Q: The target is the YlxR domain-containing protein from [Eubacterium] brachy: MTRRNKTPYPMRKCVGCNISKNKEELFRISCHNDEIKVDIDGKAMGRGVYLCKNEQCLDRAVKRKSFYRAYGKQLPEKEENWLREKIRKEKNE

The starting binder is a nanobody: QVQLVESGGGLVQAGGSLRLSCAASGSILKNSLAGWYRQAPGKQRELVAAINSEGNTNYADSVKGRFTLSRDNAKNTVYLQMNSLKPEDTAVYYCNVFSGTDYWGQGTQVTVSS

A model of the two together, with the target as the first chain:
Amino acid sequence: MTRRNKTPYPMRKCVGCNISKNKEELFRISCHNDEIKVDIDGKAMGRGVYLCKNEQCLDRAVKRKSFYRAYGKQLPEKEENWLREKIRKEKNE
Amino acid sequence: QVQLVESGGGLVQAGGSLRLSCAASGSILKNSLAGWYRQAPGKQRELVAAINSEGNTNYADSVKGRFTLSRDNAKNTVYLQMNSLKPEDTAVYYCNVFSGTDYWGQGTQVTVSS
């Protein structure tokens, strides 16, 4: 008999560090109709890939081609820059 | 230049314990992503345990409750305590540290006899 997780909130694994966190602590990236986007609302269509909000996890995911494995293409530069700027802005405030 | 040196592998009876160590040259562990991977003959390398810069950990389902990952930043060392070992844990175990780029150790053999 499978044991149920007693945690009341959804957990997702970061593709950078492979550690599960509350999905609210993670960026969600999605791919729909061959277009990769950062999913700000949590409502974007497509399979989600999740990432901790720090540069180490972003850098590792890019270096290990995690988005390429999930979606068949790399994270576009625009989305990578947006994520990096968000991380840095939040850290400095 | 960063080097990782694994130690603590060897031959052990089923049900036994081993403690793997991964010593890093330089002071890179404090802000790093670290972990252990393993590769059995004829299989792909798989994640065993991971620890982030905040000390959060994750374990493969096959080792949960038996293995404990820890980090000692003062010694620049990551440890994997392996209890209740099974023959299926037999593999080469590799230390991994990511700090800007991936660093890998050369591997240490763990053999669990039945």
């Amino acid at each position: 008999m499978t044991r149920r997780n007693k945690t009341p909130y959804p957990m997702r694994k970061c593709v950078g560090c492979n550690i599960s966190k509350n999905k609210e602590e993670l960026f969600r990236i999605s791919c729909h109709n061959d277009e990769i986007k950062v999913d700000i609302d949590g409502k974007a269509m497509g399979r989600g890939v999740y990432l901790c909000k720090n540069e180490q996890c972003l850098d590792r995911a890019v270096k290990r081609k995690s988005f390429y494995r999930a979606y068949g293409k790399q994270l576009p530069e625009k989305e990578e820059n947006w994520l990096r700027e968000k991380i840095r802005k939040e850290k400095n405030e | 230049q960063v080097q990782l040196v694994e130690s603590g592998g060897g031959l052990v009876q089923a049900g036994g314990s081993l403690r793997l160590s991964c010593a890093a040259s330089g002071s890179i562990l404090k802000n790093s992503l670290a972990g252990w991977y393993r590769q059995a003959p004829g299989k792909q390398r798989e994640l065993v345990a991971a620890i982030n810069s905040e000390g959060n950990t994750n374990y493969a389902d096959s080792v949960k409750g038996r293995f404990t990952l820890s980090r000692d930043n003062a010694k620049n060392t990551v440890y994997l305590q392996m209890n209740s070992l099974k023959p299926e844990d037999t593999a080469v175990y590799y230390c991994n540290v990511f700090s800007g780029t991936d660093y890998w150790g050369q591997g240490t053999q763990v053999t669990v006899s039945s």

Where do they meet?

A: At a largely basic site spanning a target strand, Asn18 to Lys21, nearby loops, and a helix bearing Gln56, Arg60, Lys63 and Arg64. Binder Leu33 and Phe98 rest on the helix, Asp102 pairs with its arginines, and Leu47 and Asn58 touch the strand. Numbering is sequential along each chain, not an antibody scheme. All structures and outcomes here are computed, with no binder made or measured.

Q: What does the first trial, Glu54 to Gln in CDR2, do?

A: Its predicted effect is strongly negative. Glu54 has no stable target contact, yet the variant cannot be placed reliably. Losing negative charge near a basic site may matter.

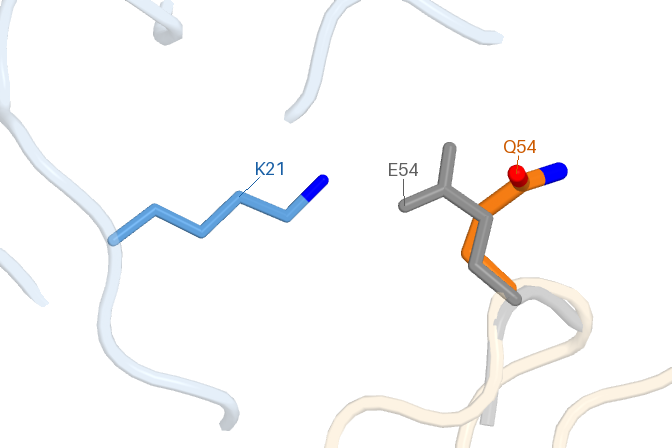
Glu54 to Gln overlaid on the earlier pose near target Lys21, with the old side chain gray, the new orange and the target blue. These views use one predicted model apiece and draw its polar contacts as dashes; a bond that most other predictions lack is treated as absent in the text.

Q: And Asn56 to Asp, in the same loop?

A: The predicted effect is positive, making this the best design so far. Asn only grazes target Lys21, whereas Asp forms a salt bridge with it and lies against Ile19. Complementary charge probably helps.

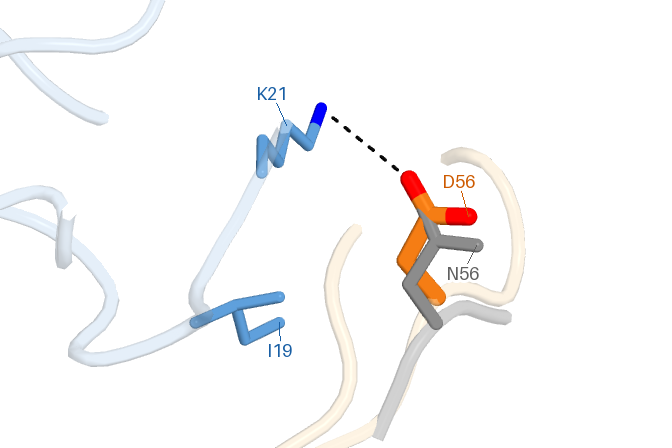
Asn56 to Asp beside target Ile19 and Lys21.

Q: What about Asn58 to Asp, also in CDR2?

A: It has a positive predicted effect and is carried forward. Contact with target Ile19 remains, while its hydrogen bond moves from the backbone of Asn18 to that of Ser20, which may suit a carboxylate acceptor.

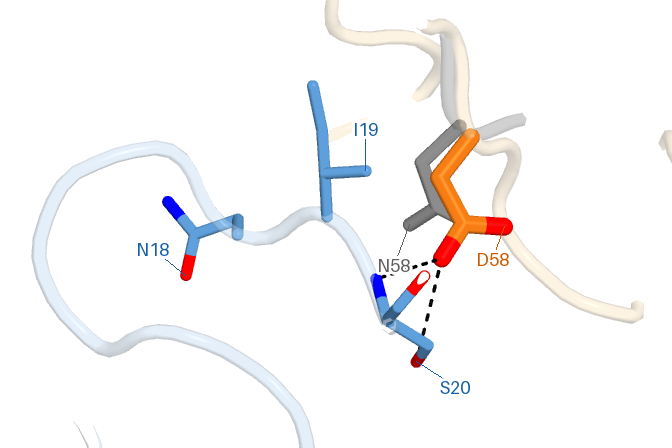
Asn58 to Asp beside target Asn18, Ile19 and Ser20.

Q: Suppose Asp56 to Ser comes with Asp102 to Phe in CDR3?

A: The prediction is strongly negative. The acids that pair with target Lys21 and Arg64 are gone, and no dependable pose emerges. Neither edit can be blamed alone.

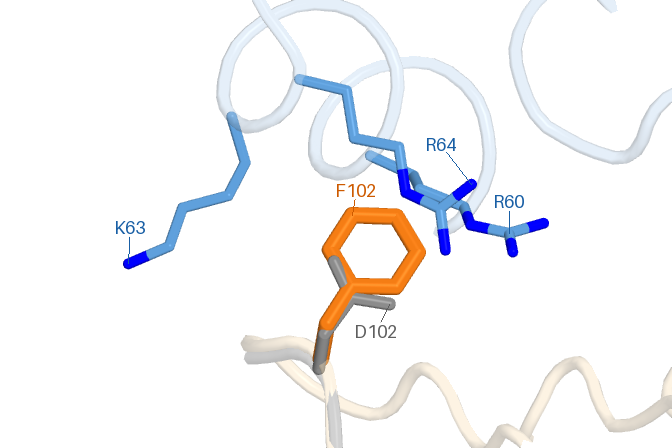
Asp102 to Phe overlaid on the earlier pose near target Arg60, Lys63 and Arg64.

Q: How does Asn52 to Asp in CDR2 fare?

A: A large negative effect is predicted. Asn52 sits against target Ile19, and with Asp the placement becomes uncertain. A charge may be costly against that hydrophobic side chain.

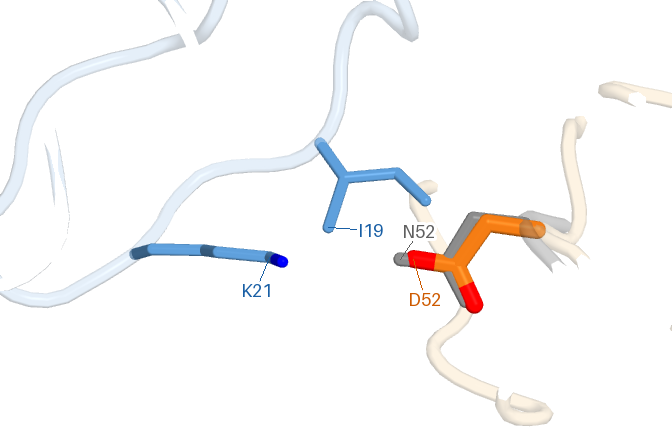
Asn52 to Asp overlaid on the earlier pose near target Ile19 and Lys21.

Q: And Asn52 to Tyr?

A: Strongly negative in the prediction, with no reliable pose. A rigid ring may not fit where the small amide meets target Ile19.

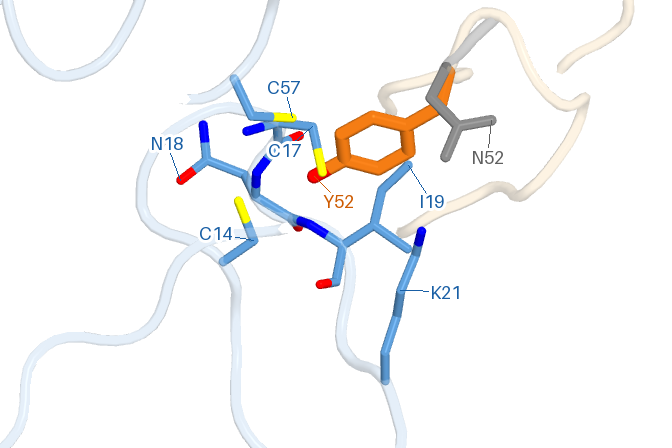
Asn52 to Tyr overlaid on the earlier pose near target Cys17, Ile19 and Lys21.

Q: What about Asn52 to Phe?

A: Again the predicted effect is strongly negative and the pose unresolved. Phe lacks the hydroxyl of Tyr, which suggests the ring itself is the difficulty beside target Ile19.

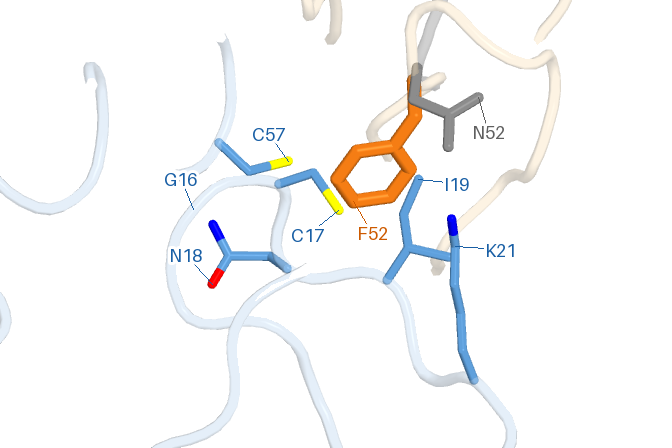
Asn52 to Phe overlaid on the earlier pose near target Gly16, Cys17 and Ile19.

Q: What happens with Asp102 to Ser?

A: The predicted effect is negative. Short, neutral Ser cannot replace the salt bridge to target Arg64, and binder Asn96 also loses its hydrogen bond to that arginine.

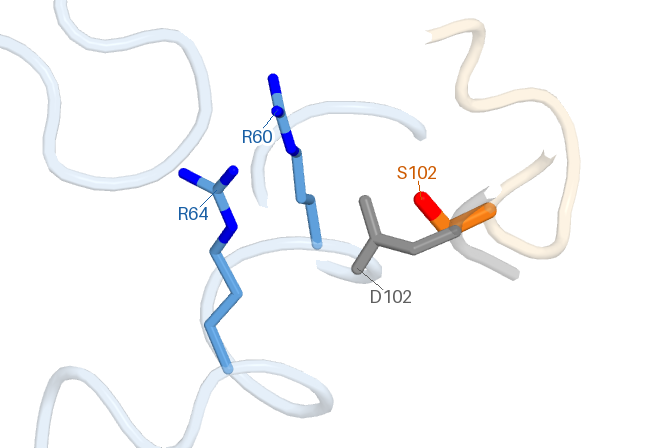
Asp102 to Ser near target Arg60 and Arg64.

Q: And Phe98 to Asn, in CDR3?

A: This trial has a large negative predicted effect. The ring covers target Asp59, Arg60 and Lys63, and without it there is no trustworthy pose. A small amide probably cannot match its packing against those side chains.

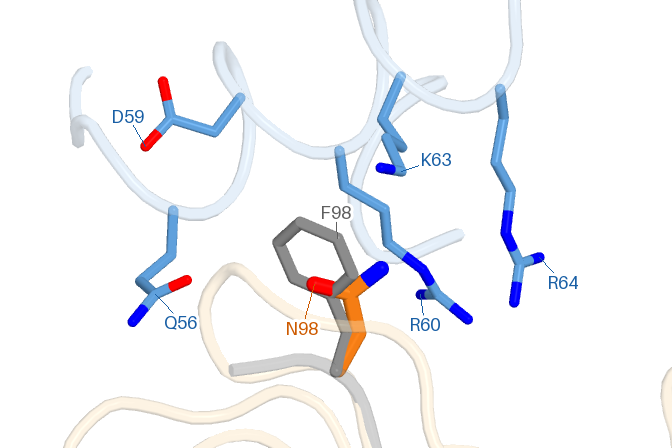
Phe98 to Asn overlaid on the earlier pose near target Asp59, Arg60 and Lys63.

Q: What of Lys30 to Ser in CDR1, with Asp58 to Asn?

A: Together their predicted effect is strongly negative. Position 30 makes no lasting contact either way. Asn58 still touches target Ile19 but loses the Ser20 backbone bond, and binder Asn96 lets go of target Arg64. That points toward position 58 without isolating it.

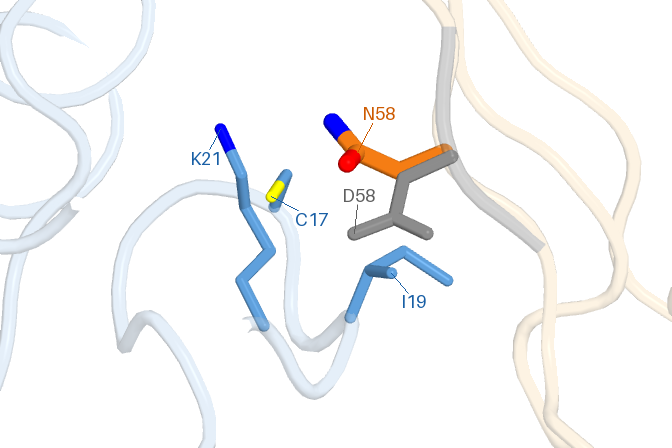
Asp58 to Asn near target Cys17, Ile19 and Lys21, with the old binder overlaid on the new pose.

Q: How about Leu33 to Ile in CDR1, with Thr101 to Asp in CDR3?

A: The predicted effect is strongly positive, and both edits join the best design so far. Ile33 touches target Cys17, Gln56, Cys57 and Arg60 as Leu did, and position 101 still only brushes Lys63. Elsewhere, binder Ser53 gains packing and a hydrogen bond with target Gln56, and binder Asp56 settles against target Lys21. Binder Tyr37 loses its hydrogen bonds to the target arginines, and Asn96 its bond to Arg64. Altered shape or added charge could be responsible, but the trial cannot separate them.

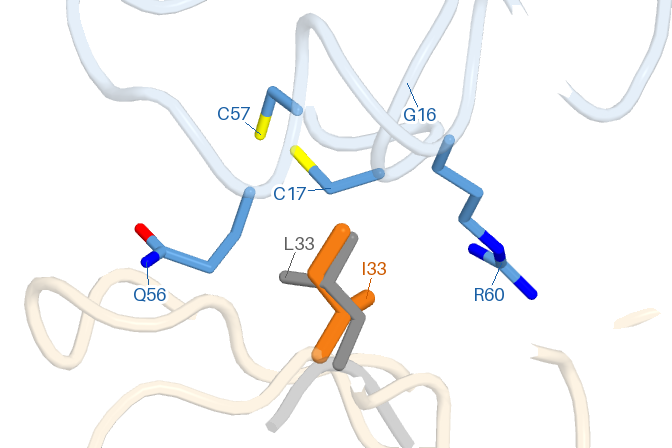
Leu33 to Ile among target Cys17, Gln56, Cys57 and Arg60.

Q: What do Asn52 to Ser and Ser53 to Arg do in CDR2?

A: They have a strongly negative predicted effect. Ser52 gives up target Cys17 and scarcely reaches Ile19, which binder Asp56 also leaves. Arg53 lies against target Asn54 and Gln56 but lacks the hydrogen bond Ser made. Regained bonds from binder Tyr37 and Asn96 to target Arg64 apparently do not compensate.

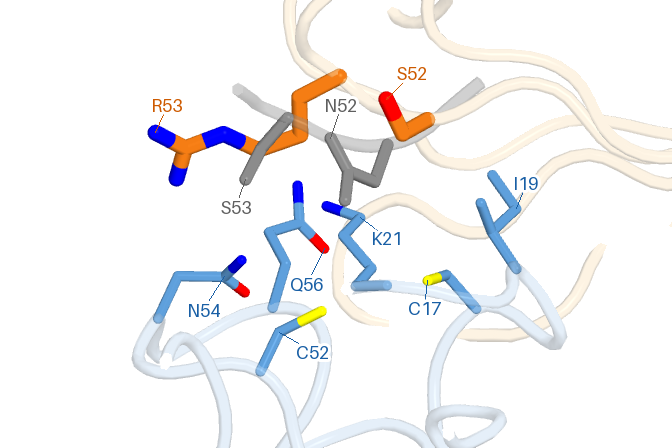
Asn52 to Ser and Ser53 to Arg near target Cys17, Ile19, Asn54 and Gln56.

Q: And Asp102 to Asn?

A: The effect is predicted to be large and negative. The salt bridges to target Arg60 and Arg64 vanish, the pose shifts, and binder Ser53 loses its hydrogen bond to target Gln56. Since Asn is nearly the same size as Asp, charge seems to be what matters.

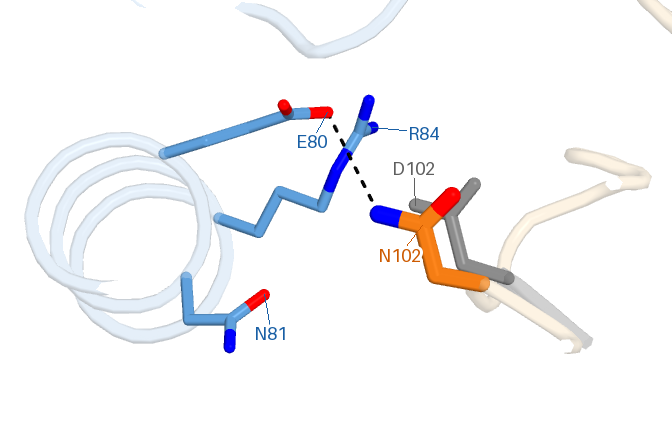
Asp102 to Asn near target Glu80, Asn81 and Arg84, with the old binder overlaid on the new pose.

Q: What about Ile33 to Leu with Glu54 to Leu?

A: That pair has a negative predicted effect. Position 33 keeps its partners. Glu54 by now forms a salt bridge with target Lys21, which Leu forfeits while still touching target Asn54. At target Gln56, binder Ser53 loses packing and Asn31 gains a backbone hydrogen bond. Either edit could contribute.

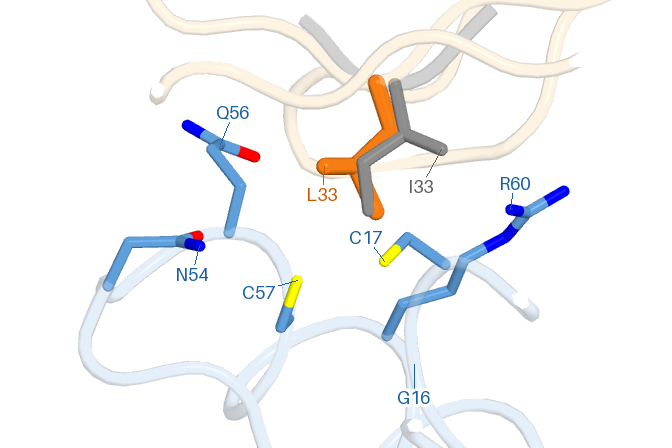
Ile33 to Leu among target Cys17, Gln56, Cys57 and Arg60.

Q: How does Asn52 to Arg turn out?

A: Negative, by prediction. Flexible Arg keeps target Cys17 and Ile19 and reaches Cys52, but brings positive charge close to Lys21. Binder Ser53 loses target Gln56, and binder Asp56 its packing against Lys21. Repulsion and these losses probably outweigh new hydrogen bonds from binder Tyr37 and Asp58.

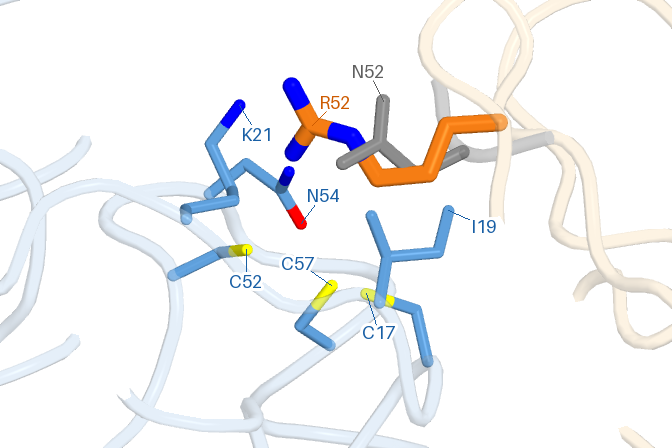
Asn52 to Arg near target Cys17, Ile19, Lys21 and Cys52.

Q: And Phe98 to Tyr?

A: The predicted effect is about neutral, so Phe stays. Tyr keeps target Arg60, though not Asp59 or Lys63, suggesting that a ring against the arginine is the important part.

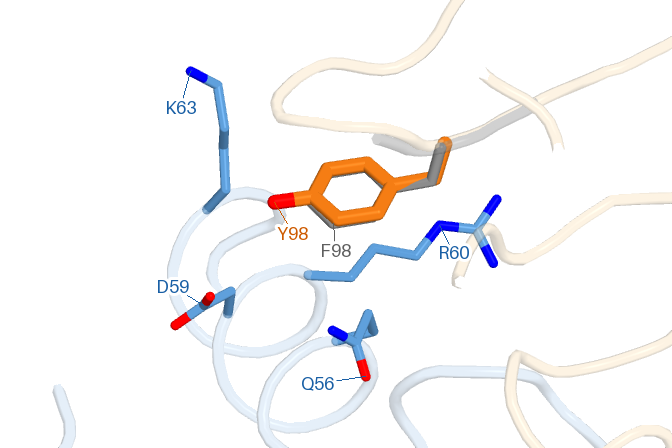
Phe98 to Tyr near target Asp59, Arg60 and Lys63.

Q: What about Phe98 to Val?

A: A strongly negative effect is predicted, and the binder has no convincing placement. Val is hydrophobic but probably too short to cover target Arg60 as the ring does.

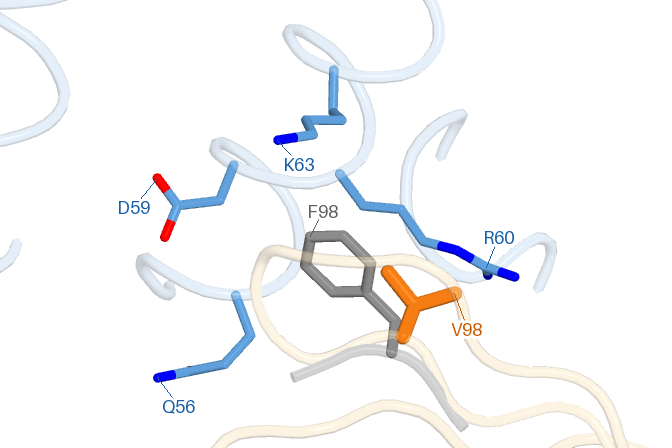
Phe98 to Val overlaid on the earlier pose near target Asp59, Arg60 and Lys63.

Q: And Phe98 to Ala?

A: Its predicted effect is strongly negative too, with no reliable pose. A methyl group presumably offers the target helix too little surface.

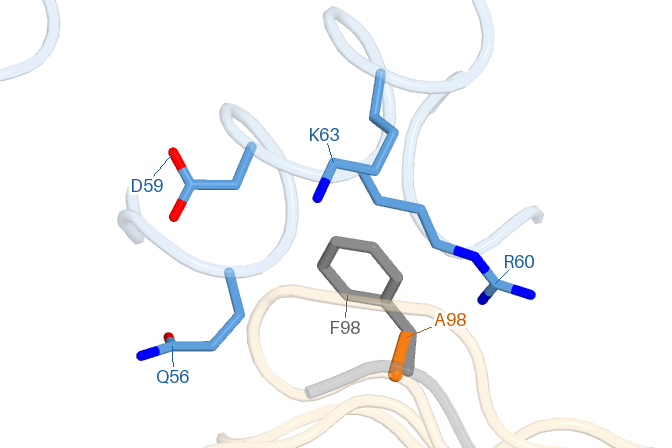
Phe98 to Ala near target Asp59, Arg60 and Lys63.

Q: What happens with Ile33 to Asn, plus Ala50 to Val in CDR2?

A: The prediction shows a large negative effect. Asn33 only skims target Gly16, Cys17, Gln56 and Cys57 and loses Arg60, while Val50 touches Ile19 as Ala did. Target Gln56 trades its hydrogen bond with binder Ser53 for one with the Asn31 backbone. Lost hydrophobic packing is a plausible cause, though Val50 may share the blame.

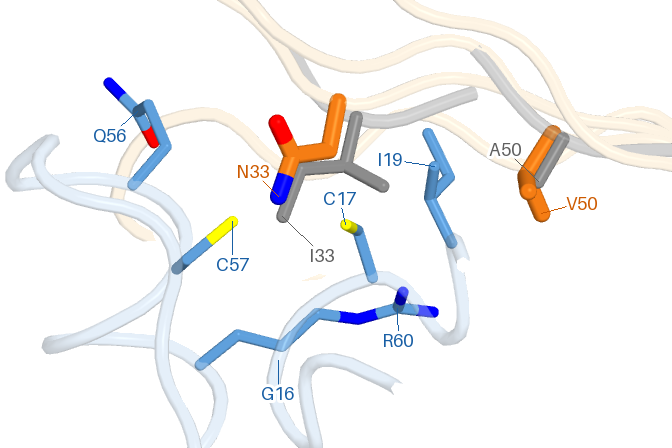
Ile33 to Asn and Ala50 to Val near target Cys17, Ile19, Gln56 and Arg60.

Q: Which design is best overall?

A: The one carrying Leu33 to Ile, Asn56 to Asp, Asn58 to Asp and Thr101 to Asp. Their combined predicted effect is strongly positive against the start, and the interface is modelled with confidence.

Its sequence is: QVQLVESGGGLVQAGGSLRLSCAASGSILKNSIAGWYRQAPGKQRELVAAINSEGDTDYADSVKGRFTLSRDNAKNTVYLQMNSLKPEDTAVYYCNVFSGDDYWGQGTQVTVSS

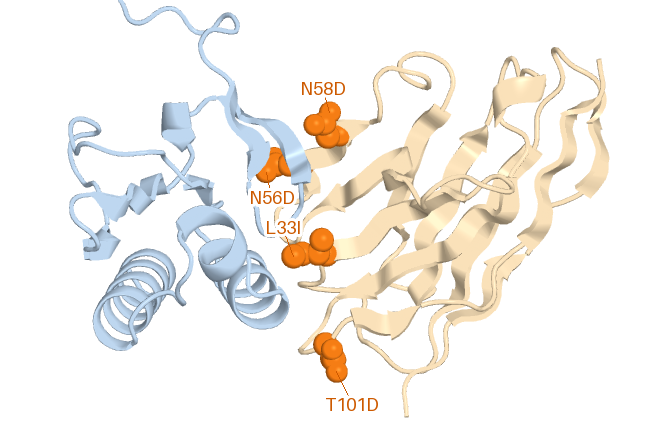
The final complex, with the target pale blue, the binder pale orange and side chains that differ from the start as orange spheres.

Q: What does this target want from a binder?

A: The predictions favor well-placed acids: binder Glu54 and Asp56 at target Lys21, Asp58 at the Ser20 backbone, and Asp102 at Arg60 and Arg64. They also favor hydrophobic Ile33 against the target's Cys17 and helix, although its gain comes jointly with Asp101, and an aromatic ring, Phe or Tyr, at binder position 98 over target Arg60. Compact, neutral Asn52 suits target Ile19 better than any replacement tried, while binder Ser53 and Asn96 supply hydrogen bonds to target Gln56 and Arg60.

They disfavor neutralizing the acids at 54, 56, 58 and 102, removing the ring at 98, putting a charge or ring at 52, and possibly making 33 polar.